# Fitting a nanobody to a DUF4242 protein

A glutamine sits on a strand of the DUF4242 domain-containing protein from Hyphomicrobiales, a polar side chain with valine and phenylalanine for company. Our nanobody covers this patch and the loops beside it. Every structure and binding outcome here comes from computation rather than measurement.

Target: MASYYVVQSFTSGKSGTFPDTPIQAQSVDQARRLAQRLAAKKEMVIAFMRDGNPKTGDYGDPKLIFAYGKELPEELADMEKV

Starting nanobody: QVQLVESGGGLVQPGGSLRLSCAASGFTISSYGMIWVRQAPGKGPEWIAYIYDGVKLTRDDSTKGRFTISRDNAKNTLYLQMTSLKPEDTALYYCARDPNGGSPTYYRGPGTQVTVSS

Predicted structure:
């Protein structure tokens, strides 16, 4: 069983708002802190984690660690919270 | 070499549905964040759907829950299911791969035109 953690930010520019390269973190705490820092300068930031079994490829649904933005997608409200 | 090729656009009446496809080559689609973007003539590009590692998001102010992103990893193909189409959805739709940390720009395809008209 393994867990991994992702921070996904979105940058607003002249050509619109686009996702940045996702960042992998090492823990819930690290992901939350990085997402909070990015929230000061990004249009939207989400942090999530996933648990799974890399031997079988079975991964659970993502769990939300942190979310920031003016207009958060409704799908985030449906995610299990950490 | 990274390539993305979109298909499935066309002319459709208001209220109709379309499924767009984005065939990817030169990289494994499941390893990257992927988006659908649309651009109407004379307007800036607008992200409309995002998928990464089981997280699927849609831009509610643009699509109002009418669009769904998905992918088939075995076919290395990204999809956008569009329903309840409106004339304001008329645009060039293209898929894009996230900007890698070492790349300043997205990899995108040439796009597929969607025209919603009576």
């Amino acid at each position: 069983m393994a867990s991994y953690y992702v921070v996904q930010s979105f940058t607003s520019g002249k050509s619109g708002t686009f996702p940045d390269t996702p960042i992998q973190a090492q823990s819930v705490d690290q992901a939350r802190r990085l997402a909070q820092r990015l929230a000061a300068k990004k249009e939207m930031v989400i942090a999530f984690m996933r648990d799974g079994n890399p031997k079988t490829g079975d991964y659970g649904d993502p769990k939300l660690i942190f979310a920031y933005g003016k207009e958060l997608p409704e799908e985030l409200a449906d995610m299990e919270k950490v | 070499q990274v390539q993305l090729v979109e298909s499935g656009g066309g002319l459709v009446q208001p209220g109709g549905s379309l499924r767009l496809s984005c065939a990817a080559s030169g990289f494994t689609i499941s390893s990257y964040g992927m988006i659908w973007v649309r651009q109407a003539p004379g307007k800036g590009p607008e992200w409309i759907a995002y998928i990464y590692d089981g997280v699927k998001l849609t831009r509610d102010d643009s699509t109002k829950g009418r669009f769904t992103i998905s992918r088939d990893n075995a076919k290395n193909t990204l999809y956008l299911q569009m329903t309840s189409l409106k004339p304001e959805d008329t645009a060039l739709y293209y898929c894009a791969r996230d900007p890698n940390g070492g790349s300043p720009t997205y990899y995108r395809g040439p796009g597929t035109q969607v025209t919603v008209s009576s």

Numbering is sequential along each chain, not an antibody scheme. Each mutant is built from the incumbent, the best design so far, and compared with it. All mutations are on the binder.

## Around target Q8 and P19

With G33→L in CDR1 and Y50→F in CDR2, predicted affinity rises sharply over the start. Glycine has no steady contact, whereas leucine rests against target P19 and P22, plausibly covering their nonpolar rings. Phenylalanine keeps tyrosine's packing on target Q8, F10 and P19 but loses its hydrogen bond to Q8. Both mutations carry forward, their shares unresolved.

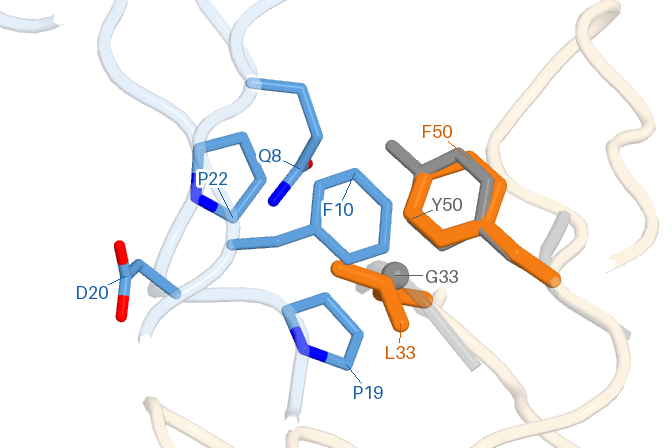
G33→L and Y50→F, with old side chains gray, new ones orange, and target Q8, F10, P19 and P22 blue. These views use one predicted model apiece and draw its polar contacts as dashes; the text goes by what most predictions agree on, which may be fewer bonds.

Honestly, the F50→Y, G54→F mutant looks like a big step backward in predicted binding. The hydrogen bond to target Q8 returns, while CDR2 position 54 goes from grazing the surface to pressing on target F48, P62, L76 and M79. The pose shifts and framework contacts with target F10 and F18 disappear, perhaps to make room for the added ring.

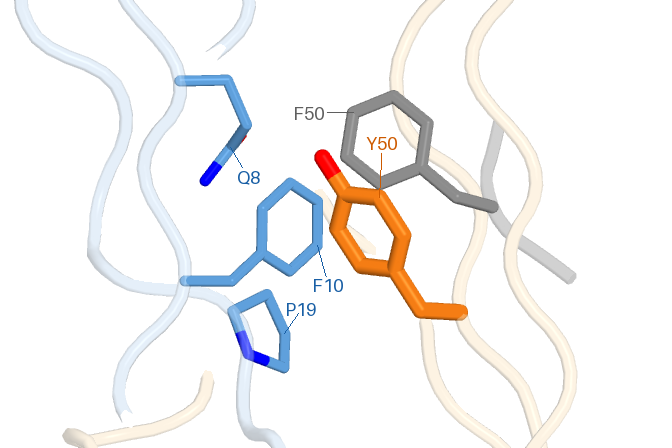
F50→Y beside target Q8, F10 and P19.

Computed against the incumbent, D98→K in CDR3 is negative for binding. Lysine reaches target T21, where aspartate has no steady contact, but binder P99 leaves target P19 and binder D53 stops packing against target R50. The longer, positive side chain may unsettle more than it adds.

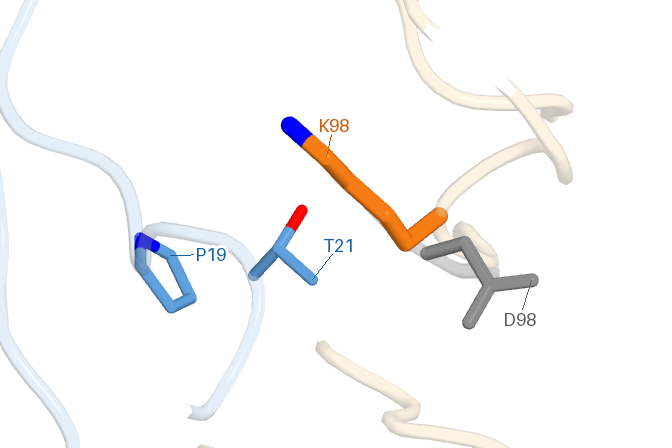
D98→K beside target P19 and T21.

With L33→T and G102→L, predicted affinity falls far below the incumbent's. Threonine only brushes target P22, where leucine covers both P19 and P22, and the new CDR3 leucine finds no steady partner. A short, polar side chain probably suits the prolines poorly, though either mutation could contribute.

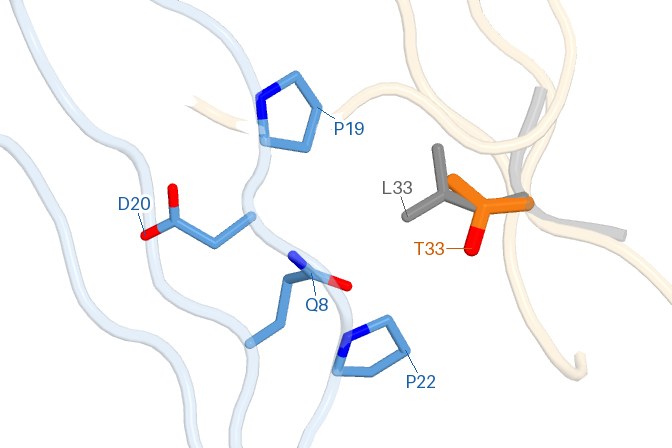
L33→T beside target P19, D20 and P22.

## CDR2 and the target's strands

The I35→W, L57→H mutant looks like a major setback for modelled binding. In the incumbent, CDR1's I35 touches target P19, and CDR2's L57 touches target P73 and L76. The mutant has no reliable pose, so crowding by tryptophan or a mismatch with polar histidine is only a guess.

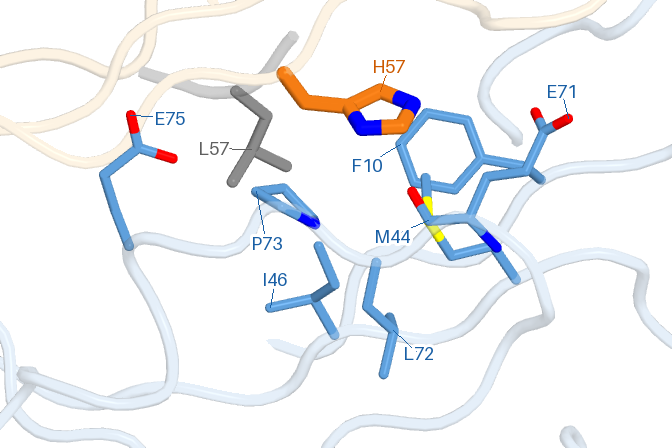
L57→H with target F10, M44, I46 and P73.

For V55→I in CDR2, the computed outcome is strongly negative for binding. Isoleucine keeps valine's contacts with target F48 and P62 and adds R50, but binder L57 loses target L76 and binder P99 loses target P19. One extra carbon may be enough to disturb a snug fit.

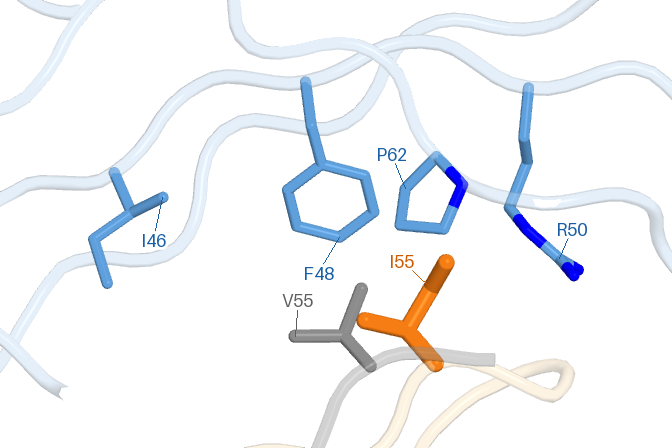
V55→I beside target F48, R50 and P62.

With F50→Y alone, predicted affinity rises above the incumbent's. The ring still lies against target Q8, F10 and P19, and its hydroxyl regains the hydrogen bond to Q8, probably satisfying a polar group in greasy surroundings. Tyrosine carries forward. This also assigns the first gain to G33→L and implicates G54→F in the second mutant's loss.

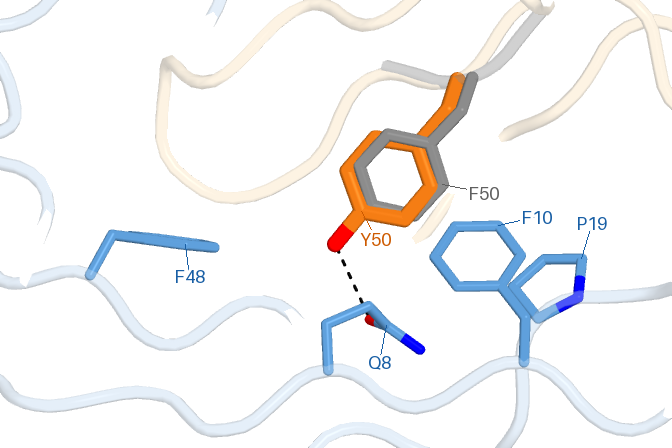
F50→Y beside target Q8, F10, P19 and F48.

Frankly, the L33→G, Y106→P mutant looks like a long step backward in predicted binding. Glycine gives up the packing on target P19 and P22. In CDR3, proline touches target F18 but cannot replace tyrosine's hydrogen bond to the P19 backbone. The loss fits leucine's established value, though proline may add to it.

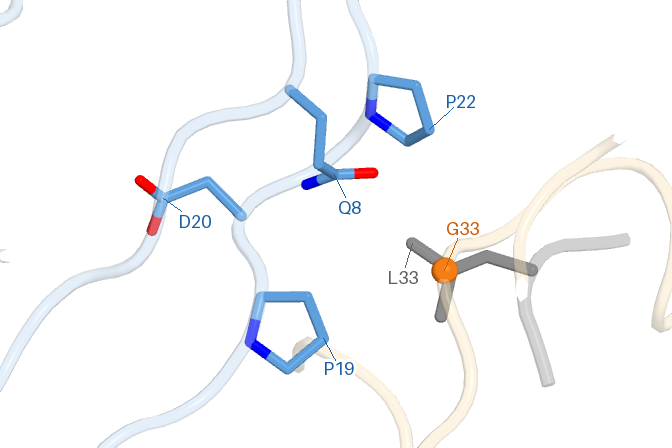
L33→G beside target Q8, P19 and P22.

Computed against the incumbent, Y50→N is negative for binding. Asparagine only skims target Q8, F10 and P19, losing both the packing and the hydrogen bond. Polarity seems insufficient without the reach and surface of a ring.

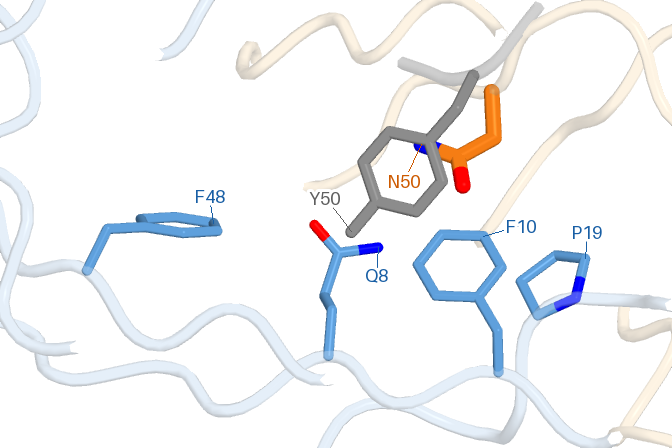
Y50→N beside target Q8, F10 and P19.

With Y50→F and L57→Y, predicted affinity drops steeply. No dependable pose emerges to show what becomes of the old contacts around target Q8 and P73. The same design with F50 and L57 does dock, which points to tyrosine at 57 as the trouble, possibly because its hydroxyl lacks a partner.

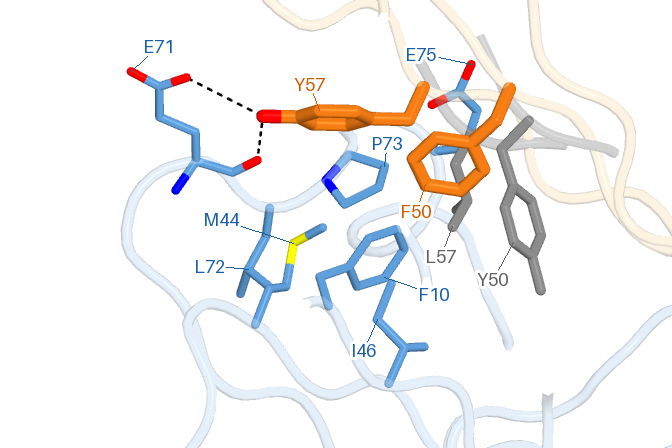
Y50→F and L57→Y with target F10, I46 and P73.

Honestly, the D53→E, L57→F mutant looks like a wash for predicted binding. In CDR2, glutamate keeps the hydrogen bond from its backbone to target R50 and adds contact with target Y59. Phenylalanine extends leucine's packing from target P73 to I46, F48 and L76. Binder D60 loses its hydrogen bond to target E74's backbone, perhaps offsetting these additions. Neither mutation is kept.

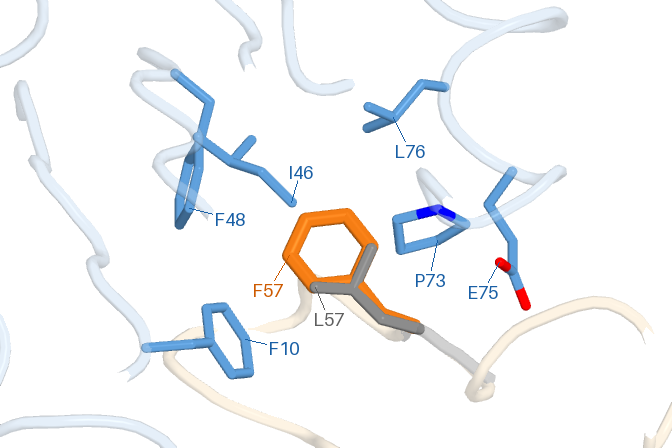
L57→F beside target I46, F48, P73 and L76.

## CDR3 and CDR2 across the site

Computed together, P99→T and P104→G in CDR3 are positive for binding. Neither position steadily touches the target before or after. Elsewhere, binder G102 gains a backbone hydrogen bond to target T21, and framework K64 replaces D60 against target E74, forming a salt bridge. Removing rigid prolines may let the loop settle differently. Both mutations carry forward, with no way to divide the credit.

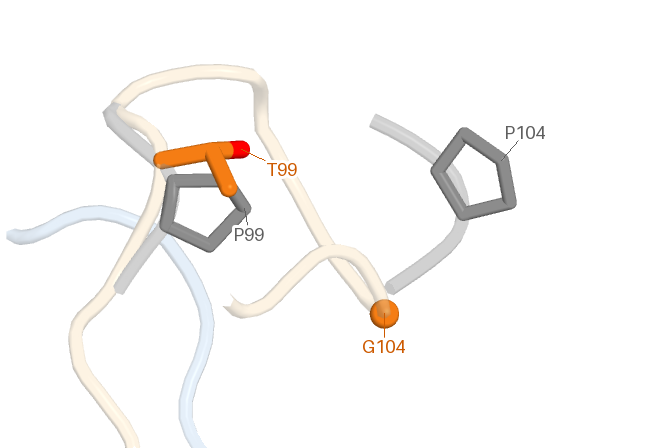
P99→T and P104→G, with no target residue near enough to draw.

With Y50→S and Y52→R, predicted affinity sinks far below the new incumbent's. Serine abandons target Q8, F10 and P19. Arginine merely grazes target P22, whereas Y52 packs against target V6 and P22 and hydrogen-bonds to Q24. Losing both CDR2 rings probably hollows out the interface.

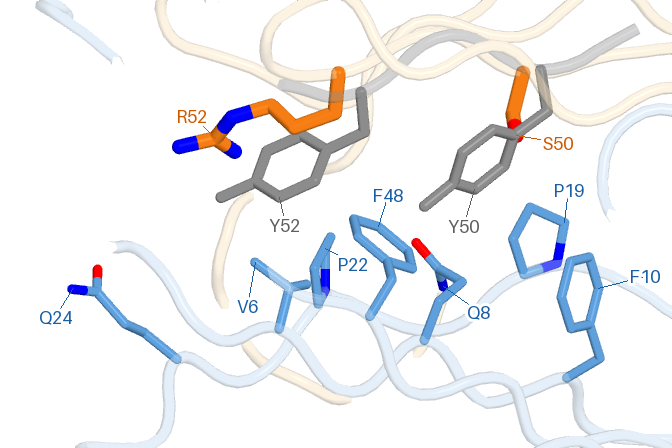
Y50→S and Y52→R beside target V6, Q8, F10, P22 and Q24.

The L57→I, D98→E mutant looks like a step backward in modelled binding. Isoleucine keeps target P73 and adds E75, but glutamate loses the hydrogen bond that aspartate now makes to target T21. Binder G101's bond to T21 and binder K64's salt bridge also go. Glutamate may be too long here, although its effect is not isolated.

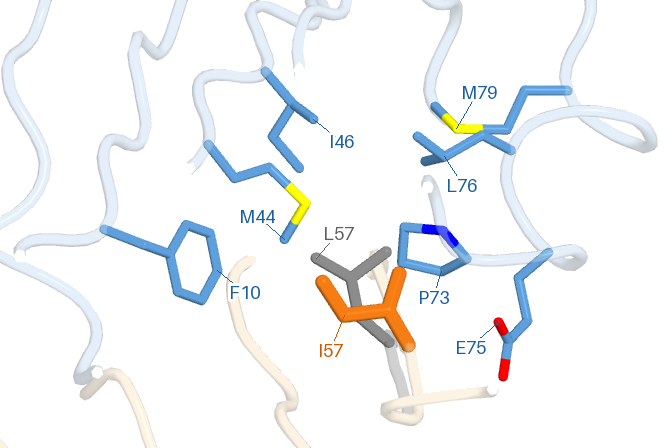
L57→I beside target P73, E75 and L76.

For V55→Y with S103→T, the computed outcome is heavily negative for binding. The incumbent's valine sits against target F48 and P62, and its CDR3 serine against target D20. Without a trustworthy mutant pose, contacts cannot explain the result, though crowding at 55 would agree with V55→I.

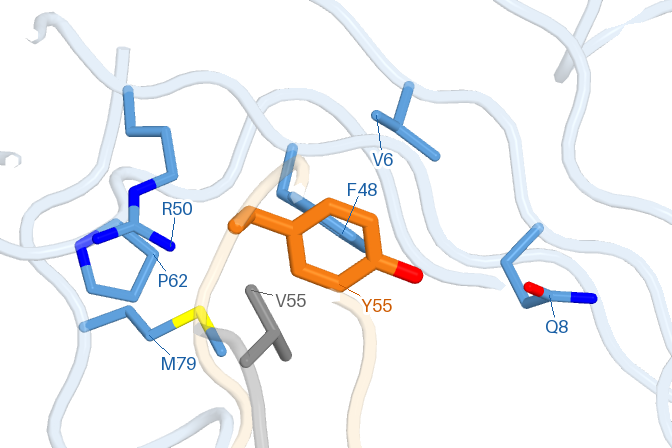
V55→Y laid onto the incumbent's pose, beside target F48, R50 and P62.

With N100→S in CDR3, predicted affinity matches the incumbent's. Either side chain makes only glancing contact with target T21, so exchanging these small polar residues probably changes little. Asparagine stays.

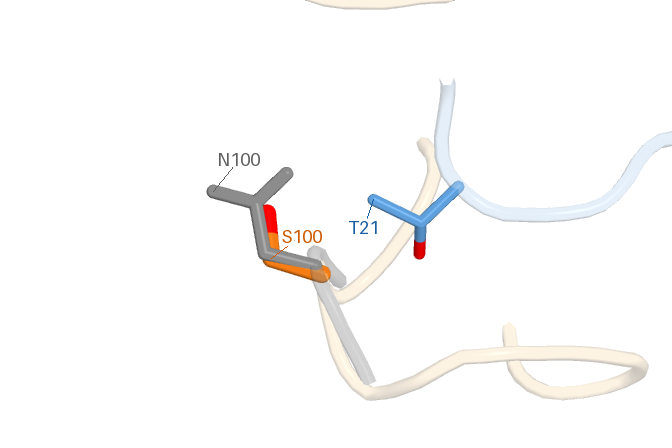
N100→S beside target T21.

On its own, the L57→F mutant looks like a draw in predicted binding. The ring again reaches beyond target P73 to I46, F48 and L76, while binder K64 loses its salt bridge to target E74 and binder D60 moves back in. Extra nonpolar contact may simply balance that loss. Leucine stays.

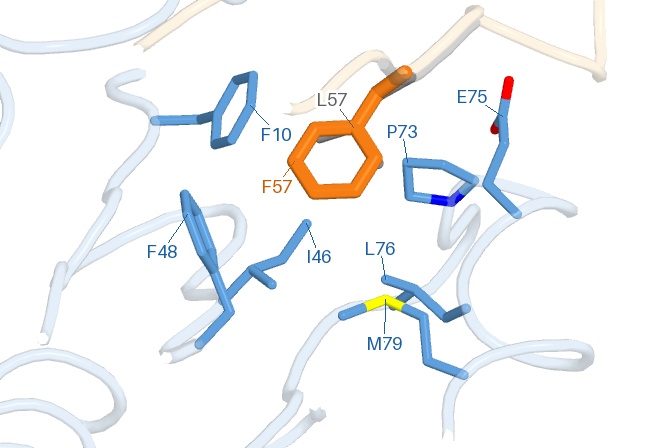
L57→F beside target I46, F48, P73, L76 and M79.

Computed against the incumbent, Y50→N with G102→S is negative for binding. Asparagine holds on to target P19 but loses Q8 and F10, and serine gives up glycine's backbone hydrogen bonding to target T21. Y50→N is already unfavorable alone, so serine's share is uncertain.

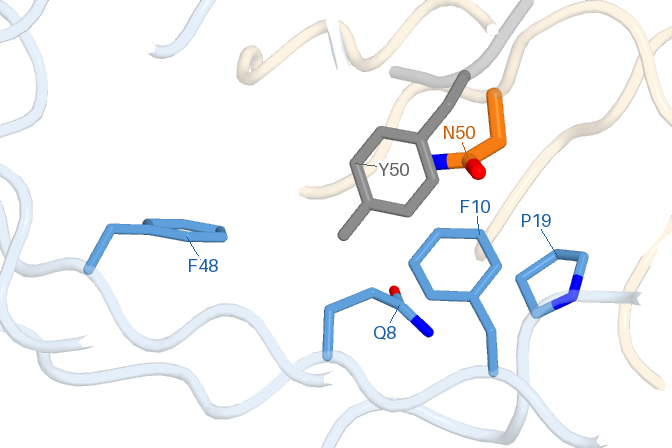
Y50→N beside target Q8, F10, P19 and F48.

## The whole interface

The best design carries G33→L, P99→T and P104→G, with the original Y50 restored. It is predicted to bind far better than the start, through a confidently modelled interface.

Final nanobody: QVQLVESGGGLVQPGGSLRLSCAASGFTISSYLMIWVRQAPGKGPEWIAYIYDGVKLTRDDSTKGRFTISRDNAKNTLYLQMTSLKPEDTALYYCARDTNGGSGTYYRGPGTQVTVSS

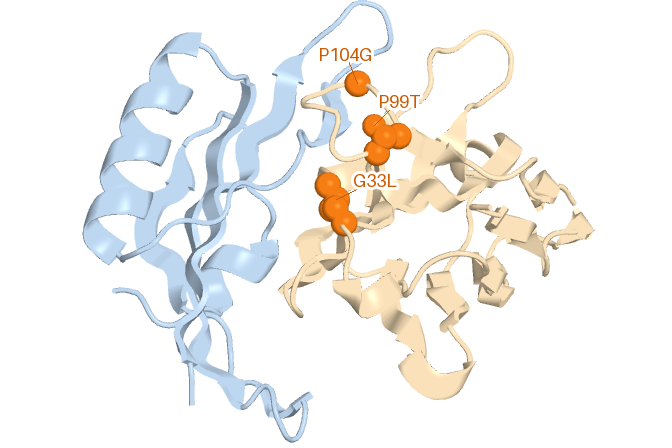
The final complex, target pale blue and binder pale orange, with G33→L, P99→T and P104→G as orange spheres.

The predictions favor a nonpolar center with well-placed hydrogen bonds. The clearest preferences are leucine at binder position 33, covering target P19 and P22, and tyrosine at 50, whose ring meets target F10 and P19 while its hydroxyl reaches Q8. Binder I35, Y52 and Y106 extend this surface, although each is changed only alongside another residue. Framework V37, P45 and W47 surround target F18.

At the edges, the models favor compact valine at binder 55 and leucine or phenylalanine at 57. In CDR3, they favor replacing the prolines at 99 and 104 together, with short D98 and the backbones of G101 and G102 holding target T21.

The predictions argue against bulk at binder 54 or 55, small replacements at 33 or 50, tyrosine at 57 and lysine at 98. On this surface, a larger side chain can touch more of the target and still be predicted to bind no better, so check what its neighbors lose.